# A minibinder against the RNA-binding domain of Rho

The starting design is an 81-residue, three-helix minibinder that sits against the RNA-binding domain of transcription termination factor Rho from Salmonella typhi. All structures and binding effects described here are computed, and none is measured.

Target sequence: DIFGDGVLEILQDGFGFLRSADSSYLAGPDDIYVSPSQIRRFNLRTGDTISGKIRPPKEGERYFALLKVNEVNYDK

Starting design: MRTDYQVFLIIINDAVDEYSEEKVEEIANMIYKRPEDIPVLDRARDKVIAILESKGKYEDVEKARKFMKRVAERYEELKAQ

Modelled complex:
Amino acid sequence: DIFGDGVLEILQDGFGFLRSADSSYLAGPDDIYVSPSQIRRFNLRTGDTISGKIRPPKEGERYFALLKVNEVNYDK
Amino acid sequence: MRTDYQVFLIIINDAVDEYSEEKVEEIANMIYKRPEDIPVLDRARDKVIAILESKGKYEDVEKARKFMKRVAERYEELKAQ
């Protein structure tokens, strides 16, 4: 299993990305996609620290994608 | 490359791996809010199918087509509300 973390930024369309300190929390290729369903289900907000199970980009994709939320703001 | 195109690729690929009505709703709502993105969605669909065909994964091609048919149906339902 592959795991990742970052700080969530929710975009205008309702999906989000986990941004990392390594990119100064700016948009970049290391961002992890977060679905609107995950945001709704776990009541996530921009600024939340999220960690969980991720998958690598499939052919044609540029981003890792969040598969499963493990912790929100260091809370299990 | 456009962020919305990438998001469509991710959702379609995830739906092929594991279908859910939540994924249908995600795309349908995105294009309902921004219908100008429908051609971008079409390009993402075609890309996923082309990749699957190139790998001989024809069962997955059918899953992708079925998912996209459901998305189109849901989009029409949203417009009718």
């Amino acid at each position: 299993d592959i795991f990742g973390d970052g700080v969530l930024e929710i975009l205008q369309d309702g999906f989000g990305f986990l941004r990392s300190a390594d990119s100064s929390y700016l948009a970049g290729p290391d961002d992890i996609y977060v679905s609107p369903s995950q945001i709704r289900r776990f009541n996530l907000r921009t600024g939340d620290t999220i960690s969980g199970k991720i998958r690598p980009p499939k052919e044609g994709e540029r981003y890792f994608a969040l598969l499963k939320v493990n912790e929100v703001n260091y809370d299990k | 490359m456009r962020t919305d195109y990438q998001v469509f690729l991710i959702i379609i690929n995830d739906a092929v791996d594991e279908y859910s009505e939540e994924k249908v709703e995600e795309i349908a709502n995105m294009i309902y809010k921004r219908p100008e993105d429908i051609p971008v969605l079409d390009r993402a669909r075609d890309k996923v199918i082309a990749i699957l065909e190139s790998k001989g994964k024809y069962e997955d091609v059918e899953k992708a087509r079925k998912f996209m048919k459901r998305v189109a149906e849901r989009y029409e339902e949203l417009k009718a509300q």

Binder helix 1 lays Thr3, Val7 and Ile10 across the target's aromatic patch of Phe15, Phe17 and Tyr33, and also runs along the target loop from Lys58 to Tyr63. Helix 2 meets the target helix around Pro36 and Ser37, while helix 3 reaches target Glu59. Each candidate is made from the best design so far, and its substitutions carry forward only where stated.

## The aromatic patch and its borders

Following R2E, D37Y and S54R, how does the binder compare with the starting design? It is predicted to bind better, and all three carry forward. None of the old residues holds a steady target contact. Binder Arg54 now forms a salt bridge with target Glu59, Tyr37 grazes target Asp13, and Glu2 stays free. The new charge pair is a plausible cause, though it is not tested alone.

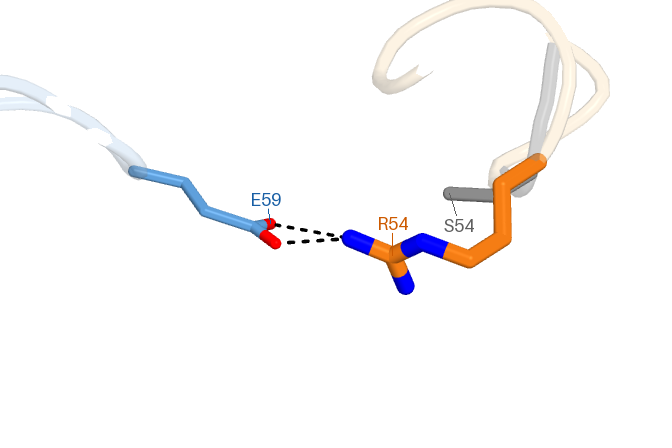
S54R beside target Glu59, with the old side chain gray, the new one orange and target residues blue. Only one of the repeated predictions is pictured each time, with dashes for its possible hydrogen bonds; some don't hold up in repeat predictions, and the text doesn't count them.

Does Q6W with V7I help, hurt or make no difference? It hurts predicted binding. Binder Trp6 still lies against target Glu61, Arg62 and Tyr63, but loses glutamine's hydrogen bonds to the backbone of target Gly60 and Arg62. Binder Ile7 adds contact with target Phe17, while Thr3 leaves target Phe15. Either substitution could be responsible.

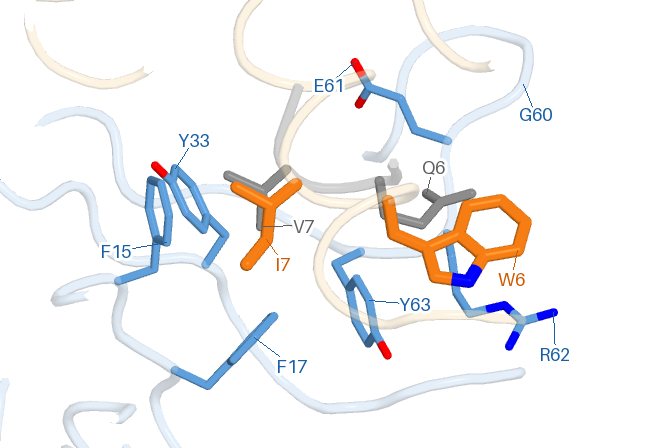
Q6W and V7I with target Phe15, Phe17, Tyr33 and Gly60 to Tyr63.

Are I10F, D14N and E26D worth making? Probably not, as binding is predicted to fall. Binder Phe10 extends to target Tyr63 and Ala65, and Asp26 gains a salt bridge with target Arg40. However, binder Asn14 has only a hydrogen bond to target Arg55 in place of a salt bridge, and binder Arg34 loses its pairing with target Asp13. The losses may outweigh the gains.

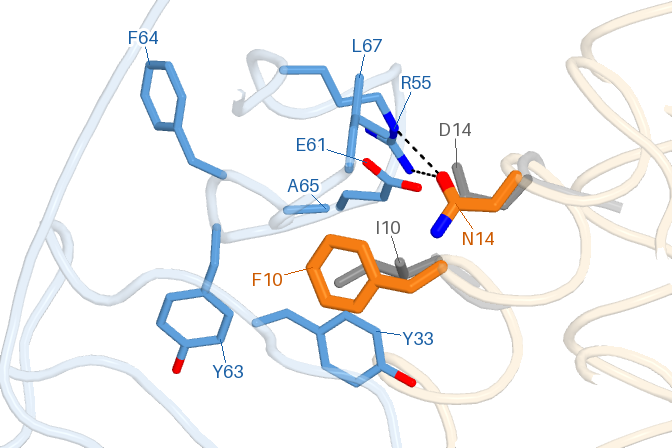
I10F and D14N with target Tyr33, Arg55, Glu61, Tyr63 and Ala65.

Does binding drop with E22D? No, it is predicted to hold steady. The shorter acid keeps both the contact with target Ser37 and the salt bridge with target Arg41, so it appears to do the same job.

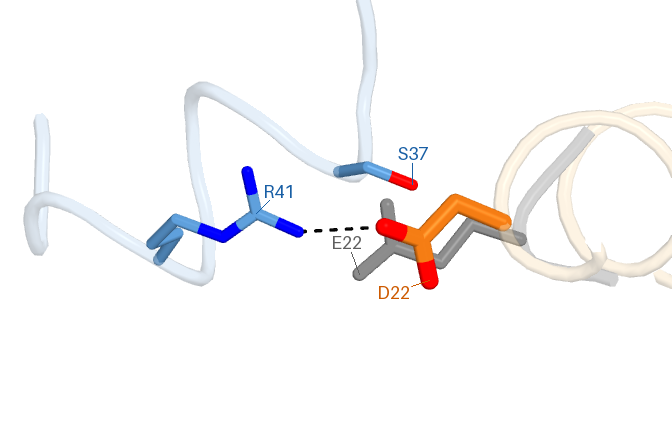
E22D beside target Ser37 and Arg41.

What affinity change is expected from I10M, E22T and Y37H? None to speak of. Binder Met10 adds contact with target Tyr63 and Ala65, while Thr22 gives up the salt bridge with target Arg41. Binder His37, like the tyrosine, only brushes target Asp13. These effects may cancel, or each may be small.

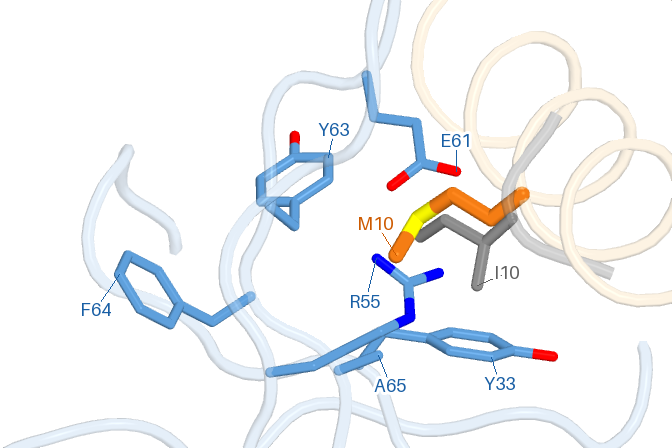
I10M with target Tyr33, Glu61, Tyr63 and Ala65.

## The target's loops

How would binding shift if the binder took on L9M? No shift is predicted. Leucine rests on target Glu61 and methionine on neighboring Gly60, which looks like an even exchange between similarly sized nonpolar side chains.

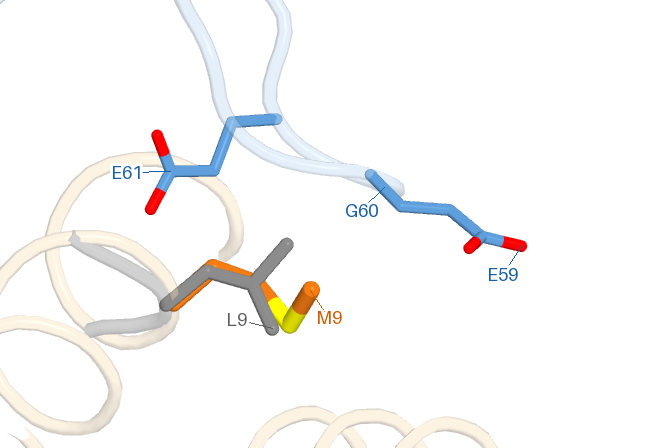
L9M beside target Glu59, Gly60 and Glu61.

Following D4V and E22D, how does the binder compare with the best design so far? It is predicted to bind better, and both carry forward. Binder Val4 removes a negative charge that sits close to target Asp13, and binder Tyr37 now settles against that aspartate with a hydrogen bond. Binder Asp22 keeps the glutamate's contacts. Since E22D alone is neutral, relief of repulsion by D4V is the likelier explanation.

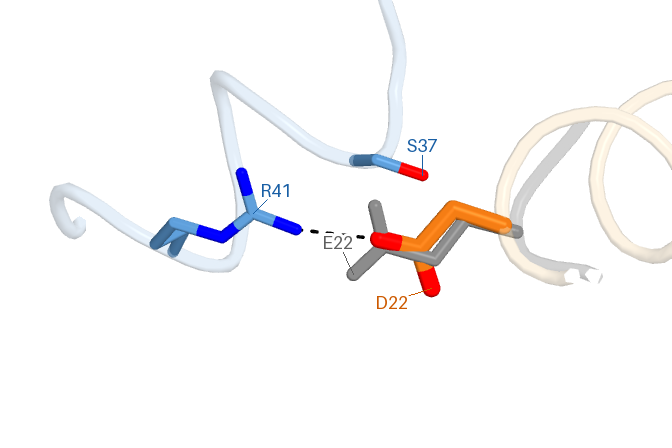
E22D with target Ser37 and Arg41.

Is K33R helpful, harmful or neutral? It is neutral in the prediction. Lysine has no lasting target contact, whereas arginine hydrogen-bonds to the backbone of target Gln12. Such a bond may do little more than replace one to water.

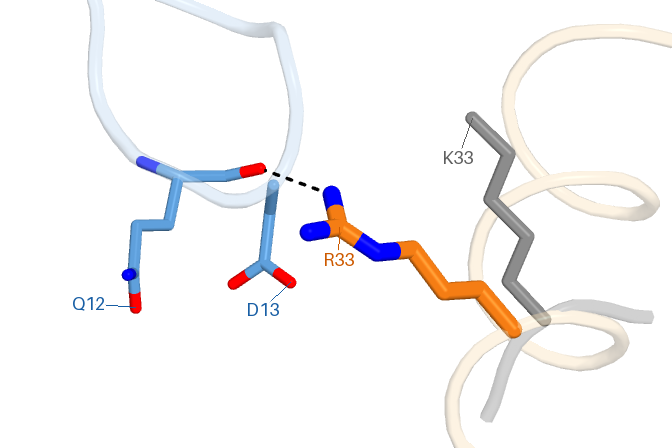
K33R beside target Gln12 and Asp13.

Is it worth combining Q6E, I11L and D14N? Probably not, since weaker binding is predicted. Binder Glu6, lacking glutamine's amide donor, keeps the backbone hydrogen bond to target Arg62 but loses the one to Gly60. Binder Asn14 again gives up the salt bridge with target Arg55. Closer contact between binder Leu11 and target Tyr33 apparently does not compensate.

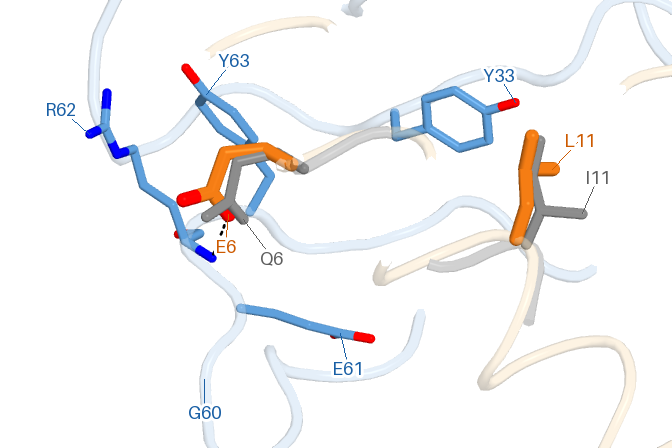
Q6E and I11L with target Tyr33 and Gly60 to Tyr63.

Does binding fall with E26D and I51Q? No, computed binding stays about level. Binder Asp26 adds a salt bridge with target Arg40, and Gln51 keeps isoleucine's contact with target Glu59 while bonding to its backbone. The contacts do not explain why these additions bring no gain.

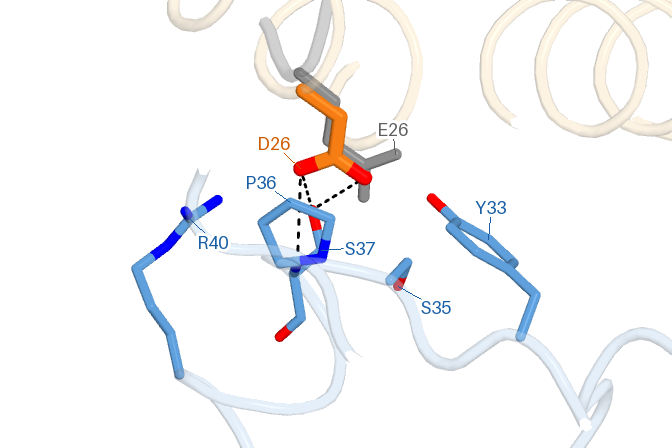
E26D with target Pro36, Ser37 and Arg40.

What is the expected affinity change for Q6M, A28V and V48T? A decrease. Binder Met6 stays against the target loop but cannot reproduce glutamine's backbone hydrogen bonds. Salt bridges to target Glu59 and Arg62 also disappear. Binder positions 28 and 48 have no steady target contact before or after, but could affect the binder's own packing, so the cause remains open.

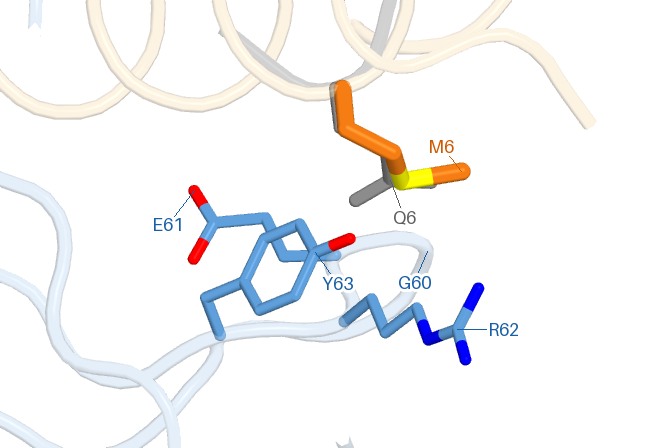
Q6M beside target Gly60, Glu61, Arg62 and Tyr63.

## The target helix and the Lys58 to Tyr63 loop

How would binding respond to D22Q? It is expected to stay much the same. Binder Gln22 loses the salt bridge with target Arg41 and only skims target Ser37, suggesting that this charge pair contributes little.

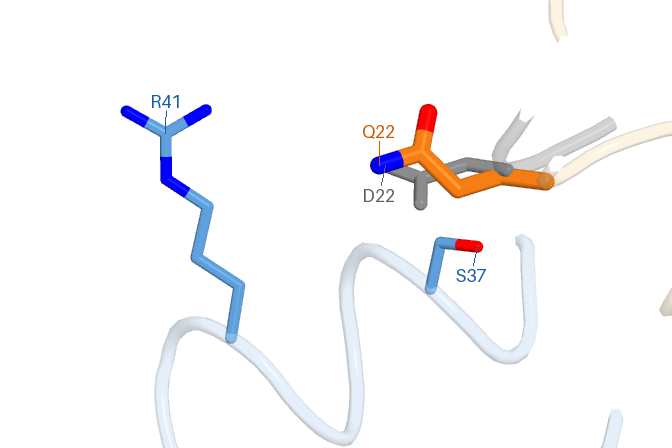
D22Q beside target Ser37 and Arg41.

With Q6F, E26V and R54H, how does the binder compare with the best design so far? It is predicted to bind comparably. Yet binder Phe6 loses the hydrogen bonds to the target loop, Val26 loses those to target Ser37, and His54 loses the salt bridge with target Glu59. Binder Asp14 gains a bridge to target Lys58, but the contacts do not readily explain this tolerance.

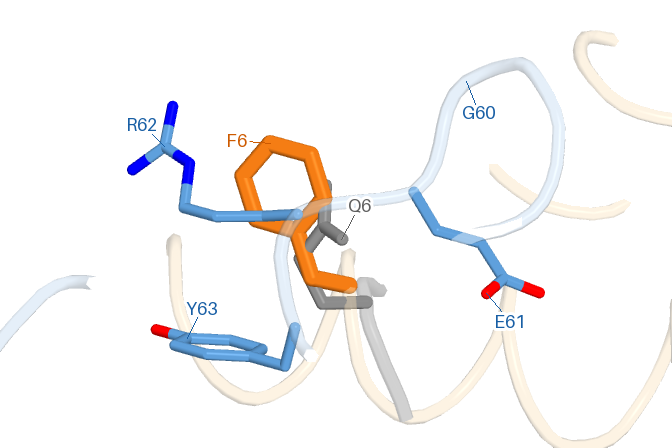
Q6F beside target Gly60, Glu61, Arg62 and Tyr63.

Do L9Y, E26D and R54K help, hurt or leave binding alone? They leave predicted binding about where it is. Binder Tyr9 adds a hydrogen bond to the backbone of target Glu59, and binder Lys54 preserves arginine's salt bridge with that residue. Binder Asp26 keeps the bonds to target Ser37, here without pairing with Arg40. Much of the original chemistry therefore survives.

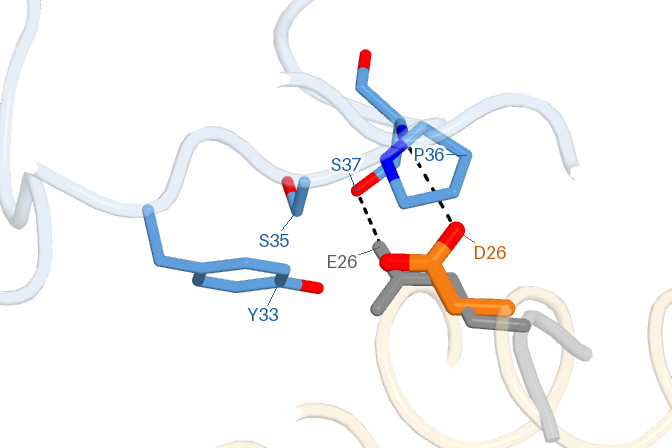
E26D with target Tyr33, Ser35, Pro36 and Ser37.

Would I10V with E26T be worthwhile? Not for binding, as no change is expected. Binder Val10 still covers target Tyr33 and Glu61, so the smaller side chain seems sufficient. Binder Thr26 stays on target Pro36 but drops the hydrogen bonds to Ser37, which again appear dispensable.

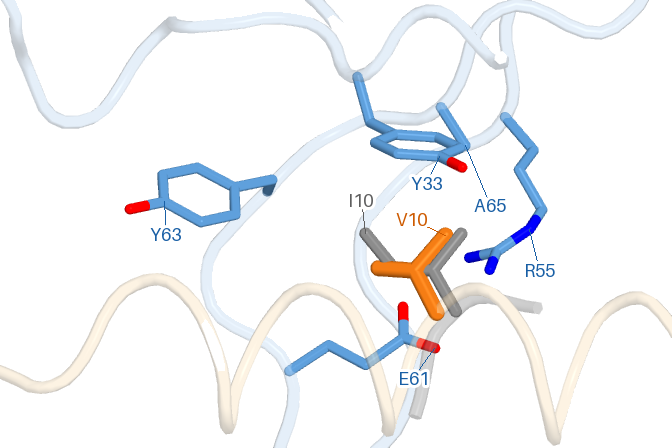
I10V with target Tyr33, Glu61 and Tyr63.

## The target's strands and adjoining helix

Does binding drop with D14E and E26K? Yes, it is predicted to drop sharply. Binder Glu14 keeps its charge but loses the salt bridge with target Arg55. Binder Lys26 leaves target Ser37 for the backbone of target Asp13, and binder Met30 comes off target Phe15. A positive charge probably suits the area near target Arg40 and Arg41 poorly, though neither substitution is tested alone.

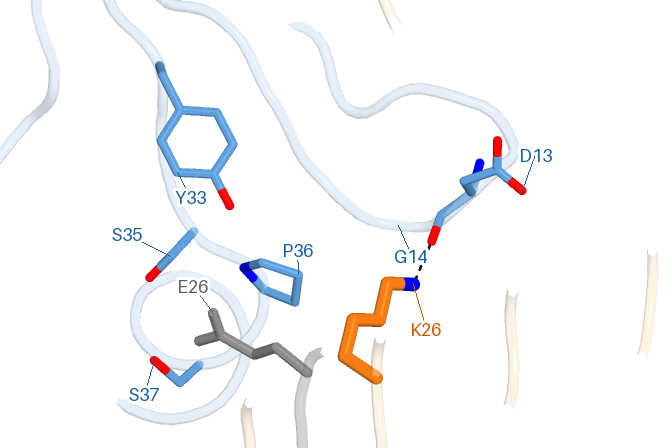
E26K with target Asp13, Pro36 and Ser37.

What change in affinity is expected from V7I? A decrease. Like valine, binder Ile7 touches target Phe15 and Tyr33, but contacts nearby rearrange. Binder Ile11 gains contact with target Phe15 as Thr3 loses it, and binder Tyr37 no longer rests on target Asp13. The extra carbon may crowd an already close fit.

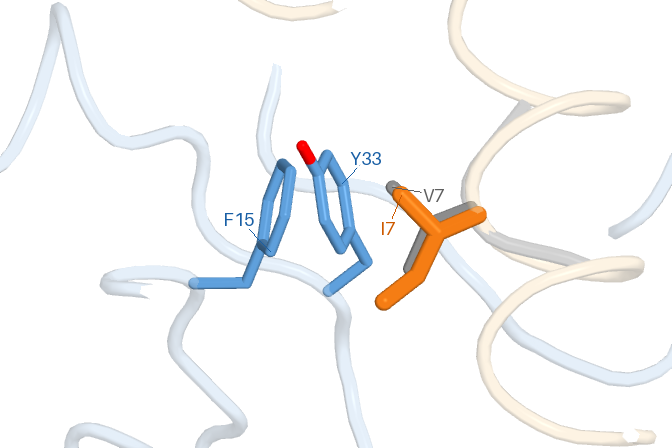
V7I against target Phe15 and Tyr33.

How would binding shift with D14Q? It is predicted to change little. Binder Gln14 trades the salt bridge with target Arg55 for glancing contacts with that residue and target Tyr33, Ala65, Leu66 and Leu67. Losing this bridge alone is therefore unlikely to explain the declines in candidates carrying D14N or D14E.

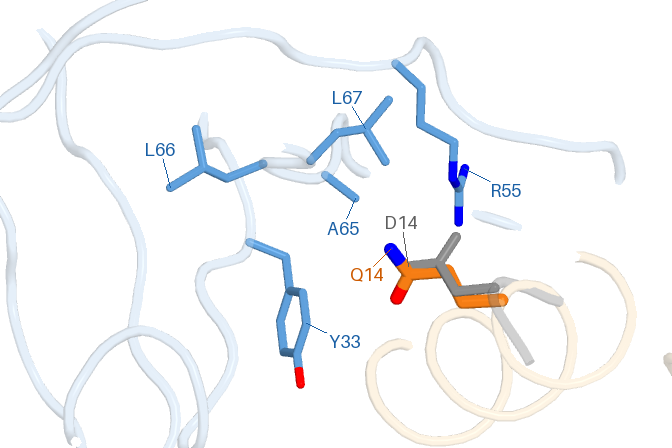
D14Q with target Tyr33, Arg55, Ala65, Leu66 and Leu67.

Following E26D alone, how does the binder compare with the best design so far? It is predicted to bind slightly better, and the substitution is kept. Binder Asp26 retains the contact with target Pro36 and the hydrogen bonds to Ser37, while adding a salt bridge with target Arg40. The shorter acid seems to place its charge better, a small benefit that accompanying substitutions could mask.

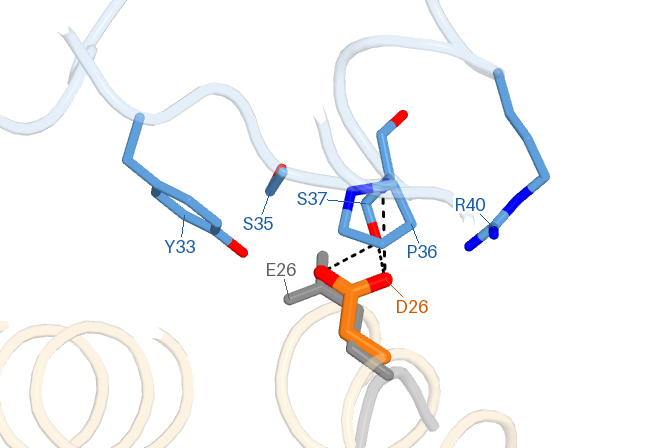
E26D beside target Pro36, Ser37 and Arg40.

## The whole interface

The best design overall carries R2E, D4V, E22D, E26D, D37Y and S54R. It is predicted to bind far better than the start, and its interface is modelled with confidence.

Final design: METVYQVFLIIINDAVDEYSEDKVEDIANMIYKRPEYIPVLDRARDKVIAILERKGKYEDVEKARKFMKRVAERYEELKAQ

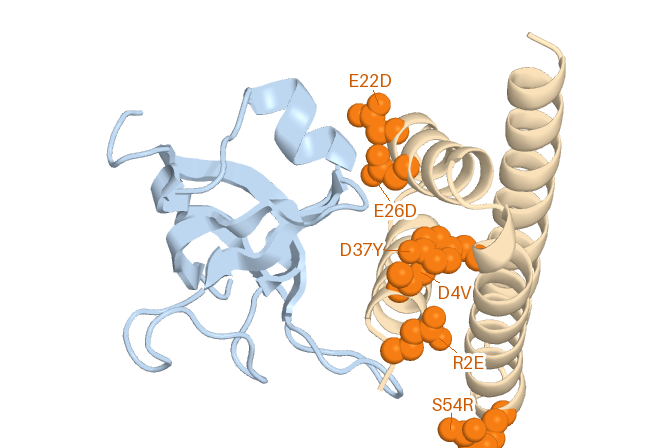
The final complex, with the target pale blue, the binder pale orange and side chains that differ from the start as orange spheres.

On the target's aromatic patch, the predictions favor compact packing by binder Thr3, Val7 and Ile10, supported by Met30. Valine is preferred to isoleucine at binder position 7, while position 10 tolerates valine or methionine in the combinations tried. Glutamine, which bonds to the target loop's backbone, is the safest choice at binder position 6, although one candidate with phenylalanine holds level.

Around this center, the predictions favor matching the target's charges. That means an uncharged binder residue at position 4 near target Asp13, with Tyr37 alongside, and probably a positive one at position 54 facing target Glu59. Aspartate has a slight edge at binder position 26, facing target Arg40. Binder position 14 accepts aspartate or glutamine, and positions 9, 22 and 33 tolerate the alternatives tried. The predictions argue against extra bulk at binder position 7 and an acid at 4 and, on the evidence of combined substitutions only, against lysine at 26 and asparagine or glutamate at 14.